The target is the metal-sulfur cluster biosynthesis protein YuaD.

Target sequence: MTVPSNSPGADLFGEPVPLPPQRFEARLAGTLIADGAGFETRAVPSLSVTLEGVPGDRHAGHARPADSRVPWYPRGTPIRNARQLSIVAPDELAEIARRLGVPEVRPEWIGANLVIEGVSRLTRLPPGTRLHFAGGAALAVEGENAPCRHAGRAVGDHFPSQEELDLAFVRAAKGLRGLVAWVERAGDLLAGTGIDVRVPEQRLWTC

Starting nanobody sequence: DVQLQASGGGSVQAGGSLRLSCVASQNISSLSSVGWYRQVPGSQRERVALIVNQVILYAGSVEGRFTISRDNAKNSIYLQMNNLKPEDSAVYYCRAKRGTEYWGQGTQVTVSS

Modelled complex:
Amino acid sequence: MTVPSNSPGADLFGEPVPLPPQRFEARLAGTLIADGAGFETRAVPSLSVTLEGVPGDRHAGHARPADSRVPWYPRGTPIRNARQLSIVAPDELAEIARRLGVPEVRPEWIGANLVIEGVSRLTRLPPGTRLHFAGGAALAVEGENAPCRHAGRAVGDHFPSQEELDLAFVRAAKGLRGLVAWVERAGDLLAGTGIDVRVPEQRLWTC
Amino acid sequence: DVQLQASGGGSVQAGGSLRLSCVASQNISSLSSVGWYRQVPGSQRERVALIVNQVILYAGSVEGRFTISRDNAKNSIYLQMNNLKPEDSAVYYCRAKRGTEYWGQGTQVTVSS
């Protein structure tokens, strides 16, 4: 008996029925690295990853200093780096562009490391999703990469005649800005190759 | 350049509604950023609602109660204000931005408890 994909039901004891695990294939359309002085990434044919992320990338490291995304720690506190890679989808970027009224939003502009095709509503993949790449690497999805004004300013700088795109980006990109992930297994990320996507069972915490 | 004429303010009891209007001297479809701000004496103006192309932004204090819209044919921007609270009392200004900010003269909204 199948449960509707968007609406968990209740079992015979009144408990919410978990959403079952899913497994499907997707495509790695692009790989990018931020190895310069700035926020933007540049396209490369492949990335090699270690358990510390993408060597040379601005977000590499076993640990990272706590920032505004983890306000329950003092700024600068060393914490586990669960944000080693930024992942985006072309259809979600196109929708952001449409909402903003600009011709495009490029992965490079918002510091993306991976472009993934073939995942409906990529940004909504649940935490704990595993991405197994043909090049041998495996990533664990930490969660949604919430849009910020810094990324919005980066987009706005490419359209200087348009007003307040930094503010508009935060709203327009909600649910569309992609994911952050960390490396579970070292290996290669090869643009143009397949991804085995493994979505875990989802149990709703209701207390 | 751009002239903005705001209207629709007034006095109302808490829980009431008002509709603010702002008429622009130029075609508002050419303005990428239009909206409403409010100011209580002694405070800075605060953003209430903004339209940037297709994107609508609300201050958290008004989301769910206020609705911004525009009518390009009438060159007008509206703010429908429902379930008004005494904290919403302020002078409301419409504003457009095209390099320079352009402001209407303001319209007073007073909400009594």

Every structure here is a computer prediction, and every outcome is calculated from the modelled interface rather than measured.

What happens if the starting nanobody, our first reference, takes L50→Y/V55→A? It ranks far worse. In the reference, binder V55 rests against target A168 and R171, while binder L50 only grazes target E164 and L167. The variant cannot be placed reliably on the target. Alanine may leave a gap, or tyrosine may crowd its neighbours, but this trial cannot separate the two.

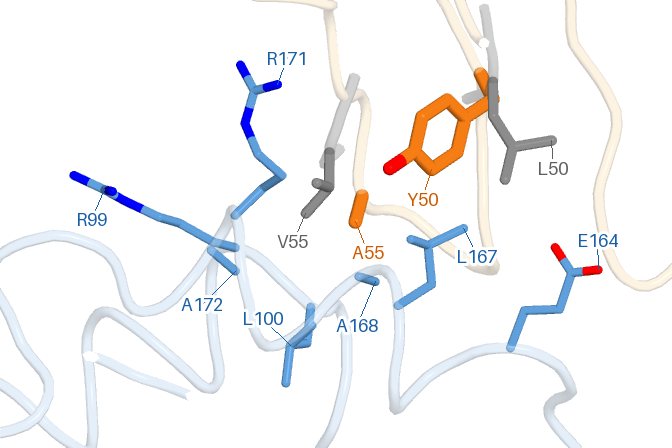
L50→Y/V55→A near target E164, L167, A168 and R171, with old side chains gray, new ones orange and target residues blue. Only one of the repeated predictions is pictured each time, with dashes for its possible hydrogen bonds; some don't hold up in repeat predictions, and the text doesn't count them.

How does the nanobody fare with S32→N/R98→E? This pair ranks better and becomes the reference. In CDR1, N32 keeps serine's hydrogen bond to the backbone of target E163 and adds packing against target Q162 and E163. Binder position 98 only brushes E163 with either charge. Asparagine's longer reach is a plausible explanation, although neither replacement is tested alone.

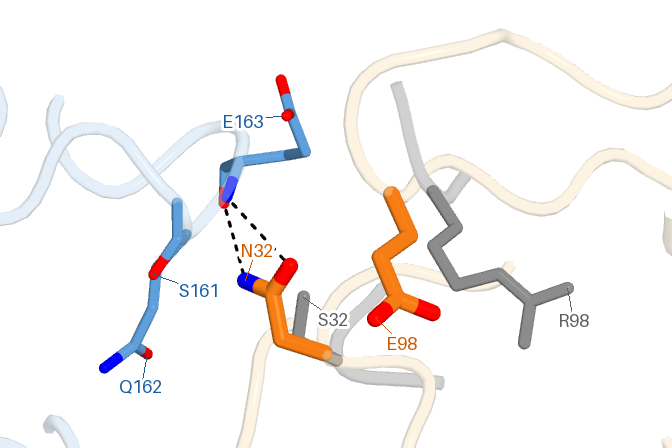
S32→N/R98→E beside target S161, Q162 and E163.

What would you expect from N53→G/K97→F? The ranking hardly moves, and the reference stays. Glycine gives up hydrogen bonds to target Q162 and the L100 backbone, but binder N32 takes over those partners, releasing the E163 backbone. Phenylalanine trades a salt bridge with target E163 for packing against Q162 and E163. Gains and losses seem to cancel.

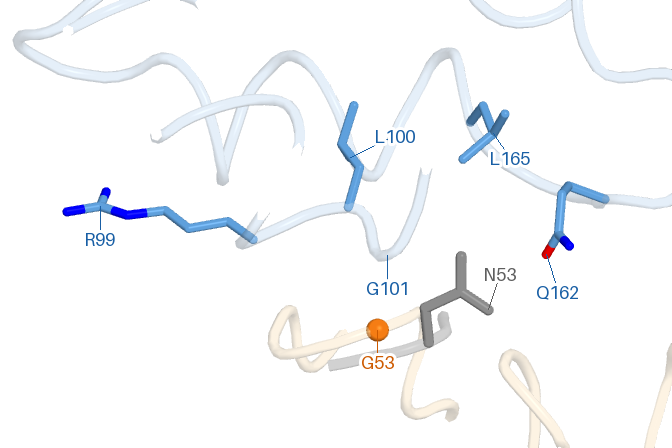
N53→G with target R99, L100, G101 and Q162.

And S30→I/K97→F? That combination ranks worse. Binder position 30 has no lasting contact before or after, and F97 lies against target E163 without lysine's salt bridge. Elsewhere, target E164 loses its hydrogen bond from binder S33 and its salt bridge with binder R95, while binder L57 leaves target R171. New contacts from binder N32 and S33 apparently fail to compensate.

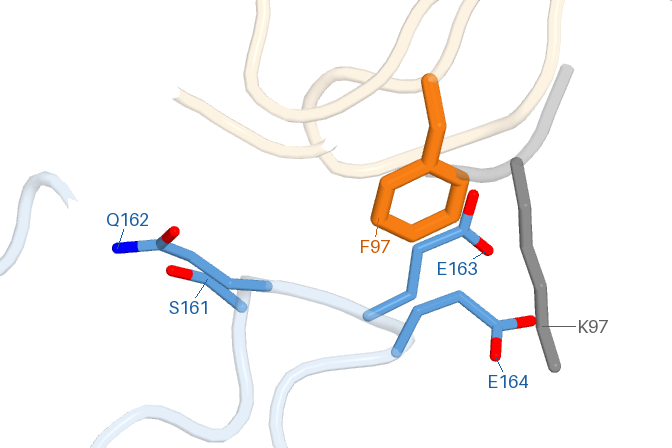
K97→F alongside target Q162, E163 and E164.

Where does I28→L/Y58→M land? It ranks better, and both replacements are carried forward. Neither binder position steadily touches the target in either form, and binder K97 even loses its salt bridge with target E163. The contacts do not explain the gain; an effect on the nanobody's loop shape is one possibility.

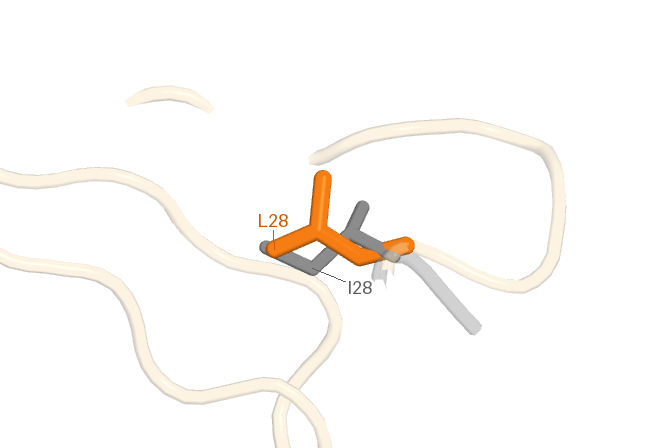
I28→L, with no target residue near enough to draw.

What does N53→G/K97→F do on this reference? Here it ranks worse. Glycine again surrenders the hydrogen bonds to target L100 and Q162, and F97 settles against target Q162 and E163. This time binder N32 picks up the bond to Q162 but not the one to the L100 backbone. That incomplete handover may be why a previously neutral pair now carries a cost.

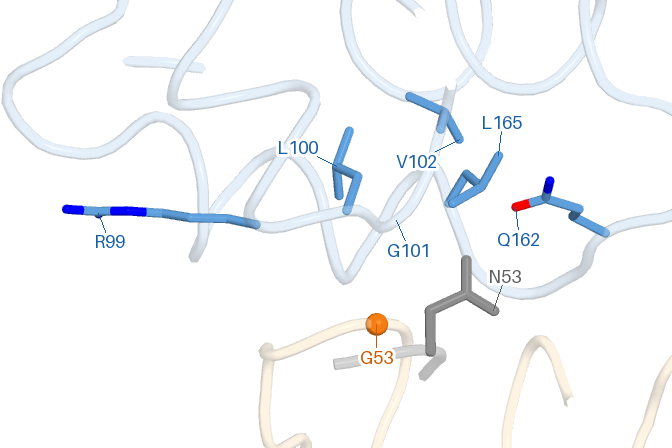
N53→G facing target L100, G101, V102 and Q162.

What if the trial is N53→G/Q54→L/K97→F? It too ranks worse than the reference. Binder Q54 hydrogen bonds to the backbone of target R98, whereas L54 leans on target R98 and R99 and bonds backbone to backbone with R99. Binder positions 53 and 97 behave as in the previous trial, and the lost bond to target L100 again goes unreplaced. Leucine's packing does not appear to make up for it.

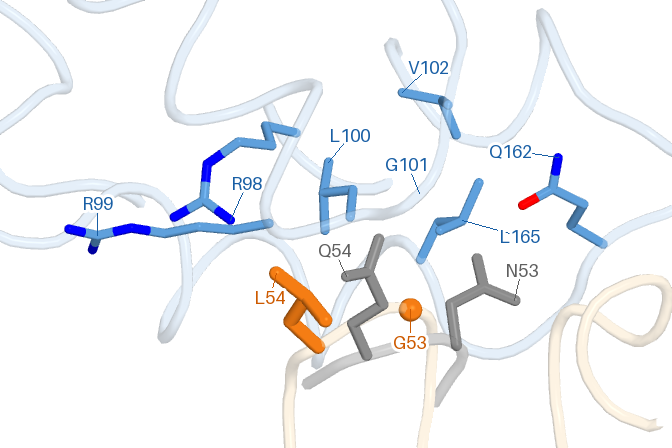
N53→G/Q54→L next to target R98, R99, L100 and Q162.

How about L31→F/N53→G/K97→F? The design ranks better, and all three replacements enter the reference. Since the other two ranked worse on the same background, L31→F makes the difference in this combination, yet neither leucine nor phenylalanine there holds a target contact. Its neighbour N32 now hydrogen bonds to target Q162 and the L100 backbone and rests on G101, letting go of E163. The ring may shape CDR1 so that N32 can fill the role vacated by binder N53. That handover cannot be the whole story, because it also occurred when the pair was neutral.

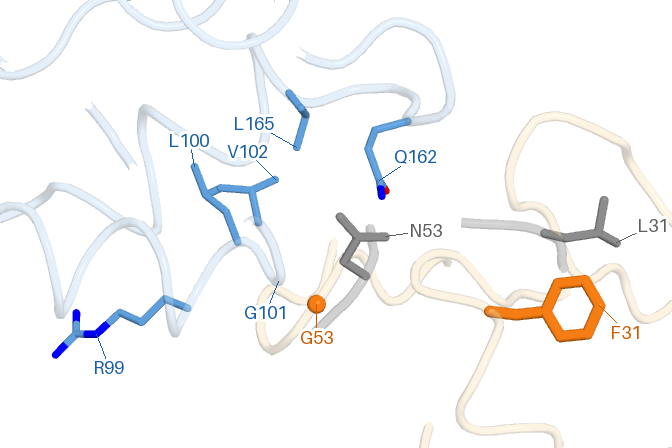
L31→F/N53→G with target L100, G101 and Q162.

What comes of E98→G/G99→T in the binder's CDR3? The result ranks worse. In this reference, binder E98 hydrogen bonds to target Q162, and the backbone of binder G99 bonds to that of target S161. Both links disappear, leaving the new residues just skimming S161, and binder R47 loses its salt bridge with target E164. Glycine permits backbone angles that threonine resists, so moving it may reshape the loop.

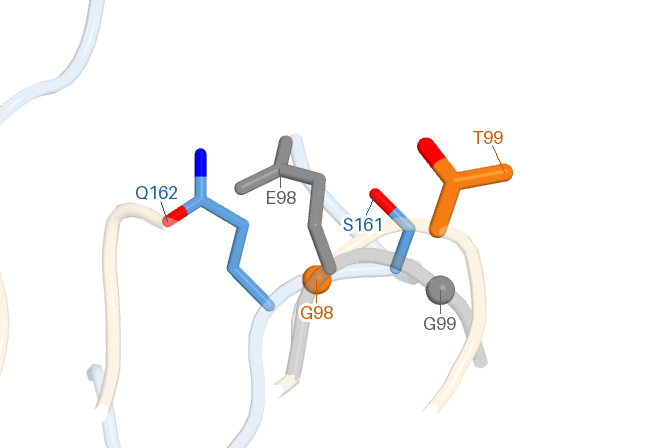
E98→G/G99→T beside target S161 and Q162.

Which way does N32→E/V55→W go? It ranks far worse, with no dependable model of the complex. In the reference, binder N32 bonds to target L100 and Q162, and binder V55 nestles against target A168, R171 and A172. Glutamate's side chain cannot donate hydrogen bonds as asparagine's does, and tryptophan may be too large for that helix face. Either could be responsible.

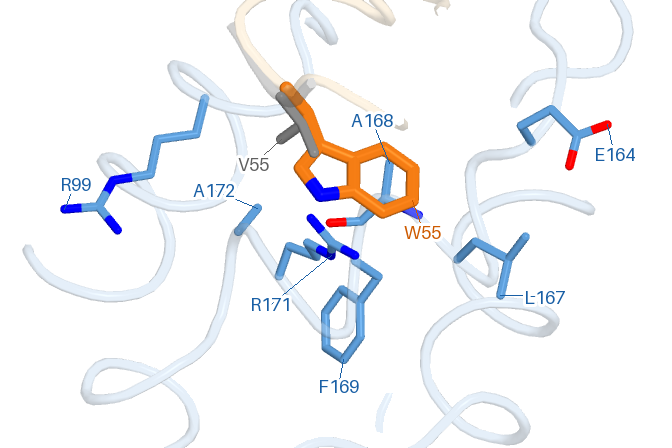
V55→W, overlaid on the reference pose, near target A168, R171 and A172.

What do you predict for V55→I/L57→V? Far worse is how it ranks. Binder I55 keeps valine's partners and also reaches target R99, but binder V57 gives up leucine's packing against target L167 and R171, retaining only glancing contact with the helix. Binder S33 also loses target E163, and binder E101 comes near that like charge. The fit here seems to depend on shape as well as hydrophobicity.

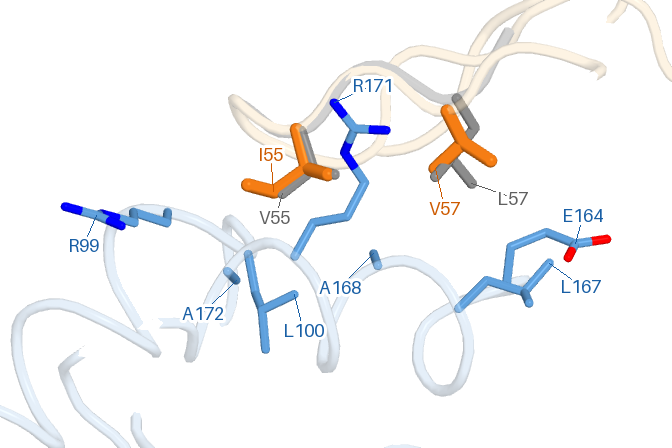
V55→I/L57→V with target R99, L167, A168 and R171.

Suppose the nanobody takes N32→T/G53→F/V55→F: what then? The variant ranks far worse, and its position on the target is too uncertain to read contacts from. Threonine may not reach asparagine's partners, target L100 and Q162. Meanwhile, rings replace a glycine close to target residues 99 to 101 and a valine seated against the helix, so crowding is also a reasonable guess.

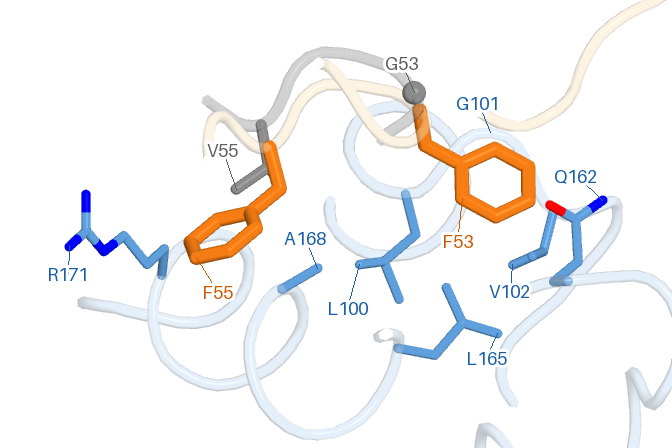
G53→F/V55→F, overlaid on the reference pose, near target L100, Q162, A168 and R171.

How does N32→W/R95→H compare? It ranks far worse and yields no trustworthy pose. The replacements remove the amide that bonds to target L100 and Q162, along with the arginine that now forms a salt bridge with target E163. Tryptophan is much bulkier than asparagine, and histidine is shorter than arginine and mostly uncharged, so both may be poor substitutes.

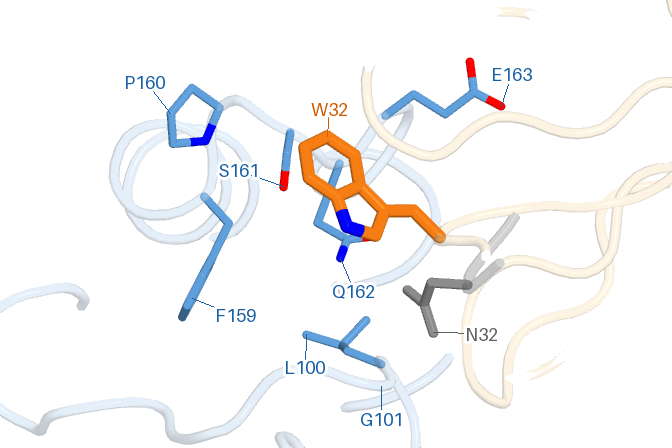
N32→W, overlaid on the reference pose, among target L100, G101, Q162 and E163.

What is the effect of L50→F/F97→D? This pair ranks far worse. Binder F50 lies against target E164 just as leucine does, but D97 abandons the ring's packing against target Q162 and E163 and scarcely meets the target. Binder S33 and E98 lose their hydrogen bonds too. A short acid probably suits this acidic loop poorly, though F50 may share the blame.

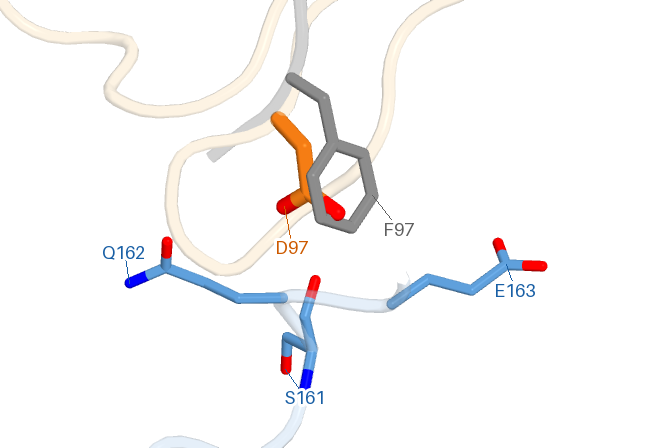
F97→D next to target S161, Q162 and E163.

And how would you rank S33→R/V52→S/I56→Y? It ranks far worse, with no reliable placement on the target. In the reference, binder S33 hydrogen bonds to target E163, binder V52 covers target A168, and the backbone of binder I56 bonds to target R171. Arginine complements the nearby acids but may not fit, and serine offers less nonpolar surface than valine. Their effects cannot be separated from the tyrosine's.

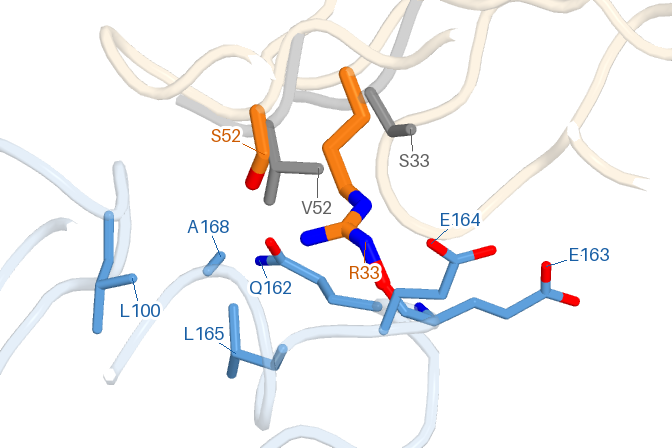
S33→R/V52→S near target E163, E164 and A168.

The best design overall is the reference produced by L31→F/N53→G/K97→F. It carries I28→L/L31→F/S32→N/N53→G/Y58→M/K97→F/R98→E, ranks far better than the start, and has a confidently predicted interface.

Final sequence: DVQLQASGGGSVQAGGSLRLSCVASQNLSSFNSVGWYRQVPGSQRERVALIVGQVILMAGSVEGRFTISRDNAKNSIYLQMNNLKPEDSAVYYCRAFEGTEYWGQGTQVTVSS

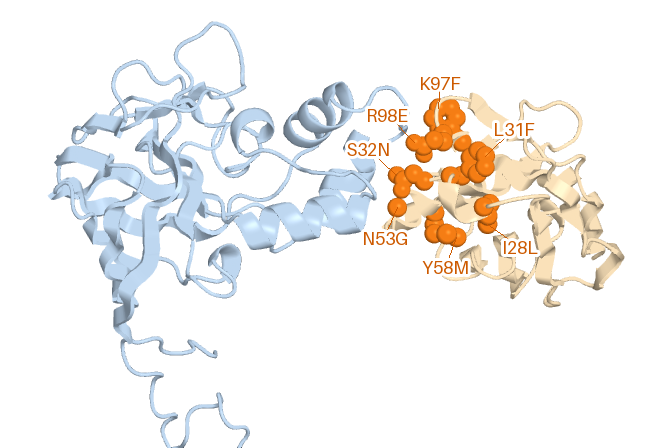
The final complex, with the target pale blue, the binder pale orange and side chains that differ from the start as orange spheres.

So what does YuaD want from a binder? Along its loop from S161 to E164, the predictions favor a polar network: binder N32 bridging target L100 and Q162, binder S33 and R95 engaging target E163, and binder R47 pairing with target E164. Binder E98 and G99 add hydrogen bonds, while L50 and F97 supply packing. On the target helix from L167 to A172, they favor modest aliphatic side chains, namely binder V52, V55 and L57, supported by the backbone bond from I56. Binder Q54 holds target R98 and R99.

Context matters as well: binder G53 and F97 are favored together once F31 is present, and the L28/M58 pair helps without steady target contact. The predictions disfavor combinations that resize binder V55, shorten L57, replace N32, or strip CDR3 of its contacts, although each of those warnings comes from replacements made alongside others.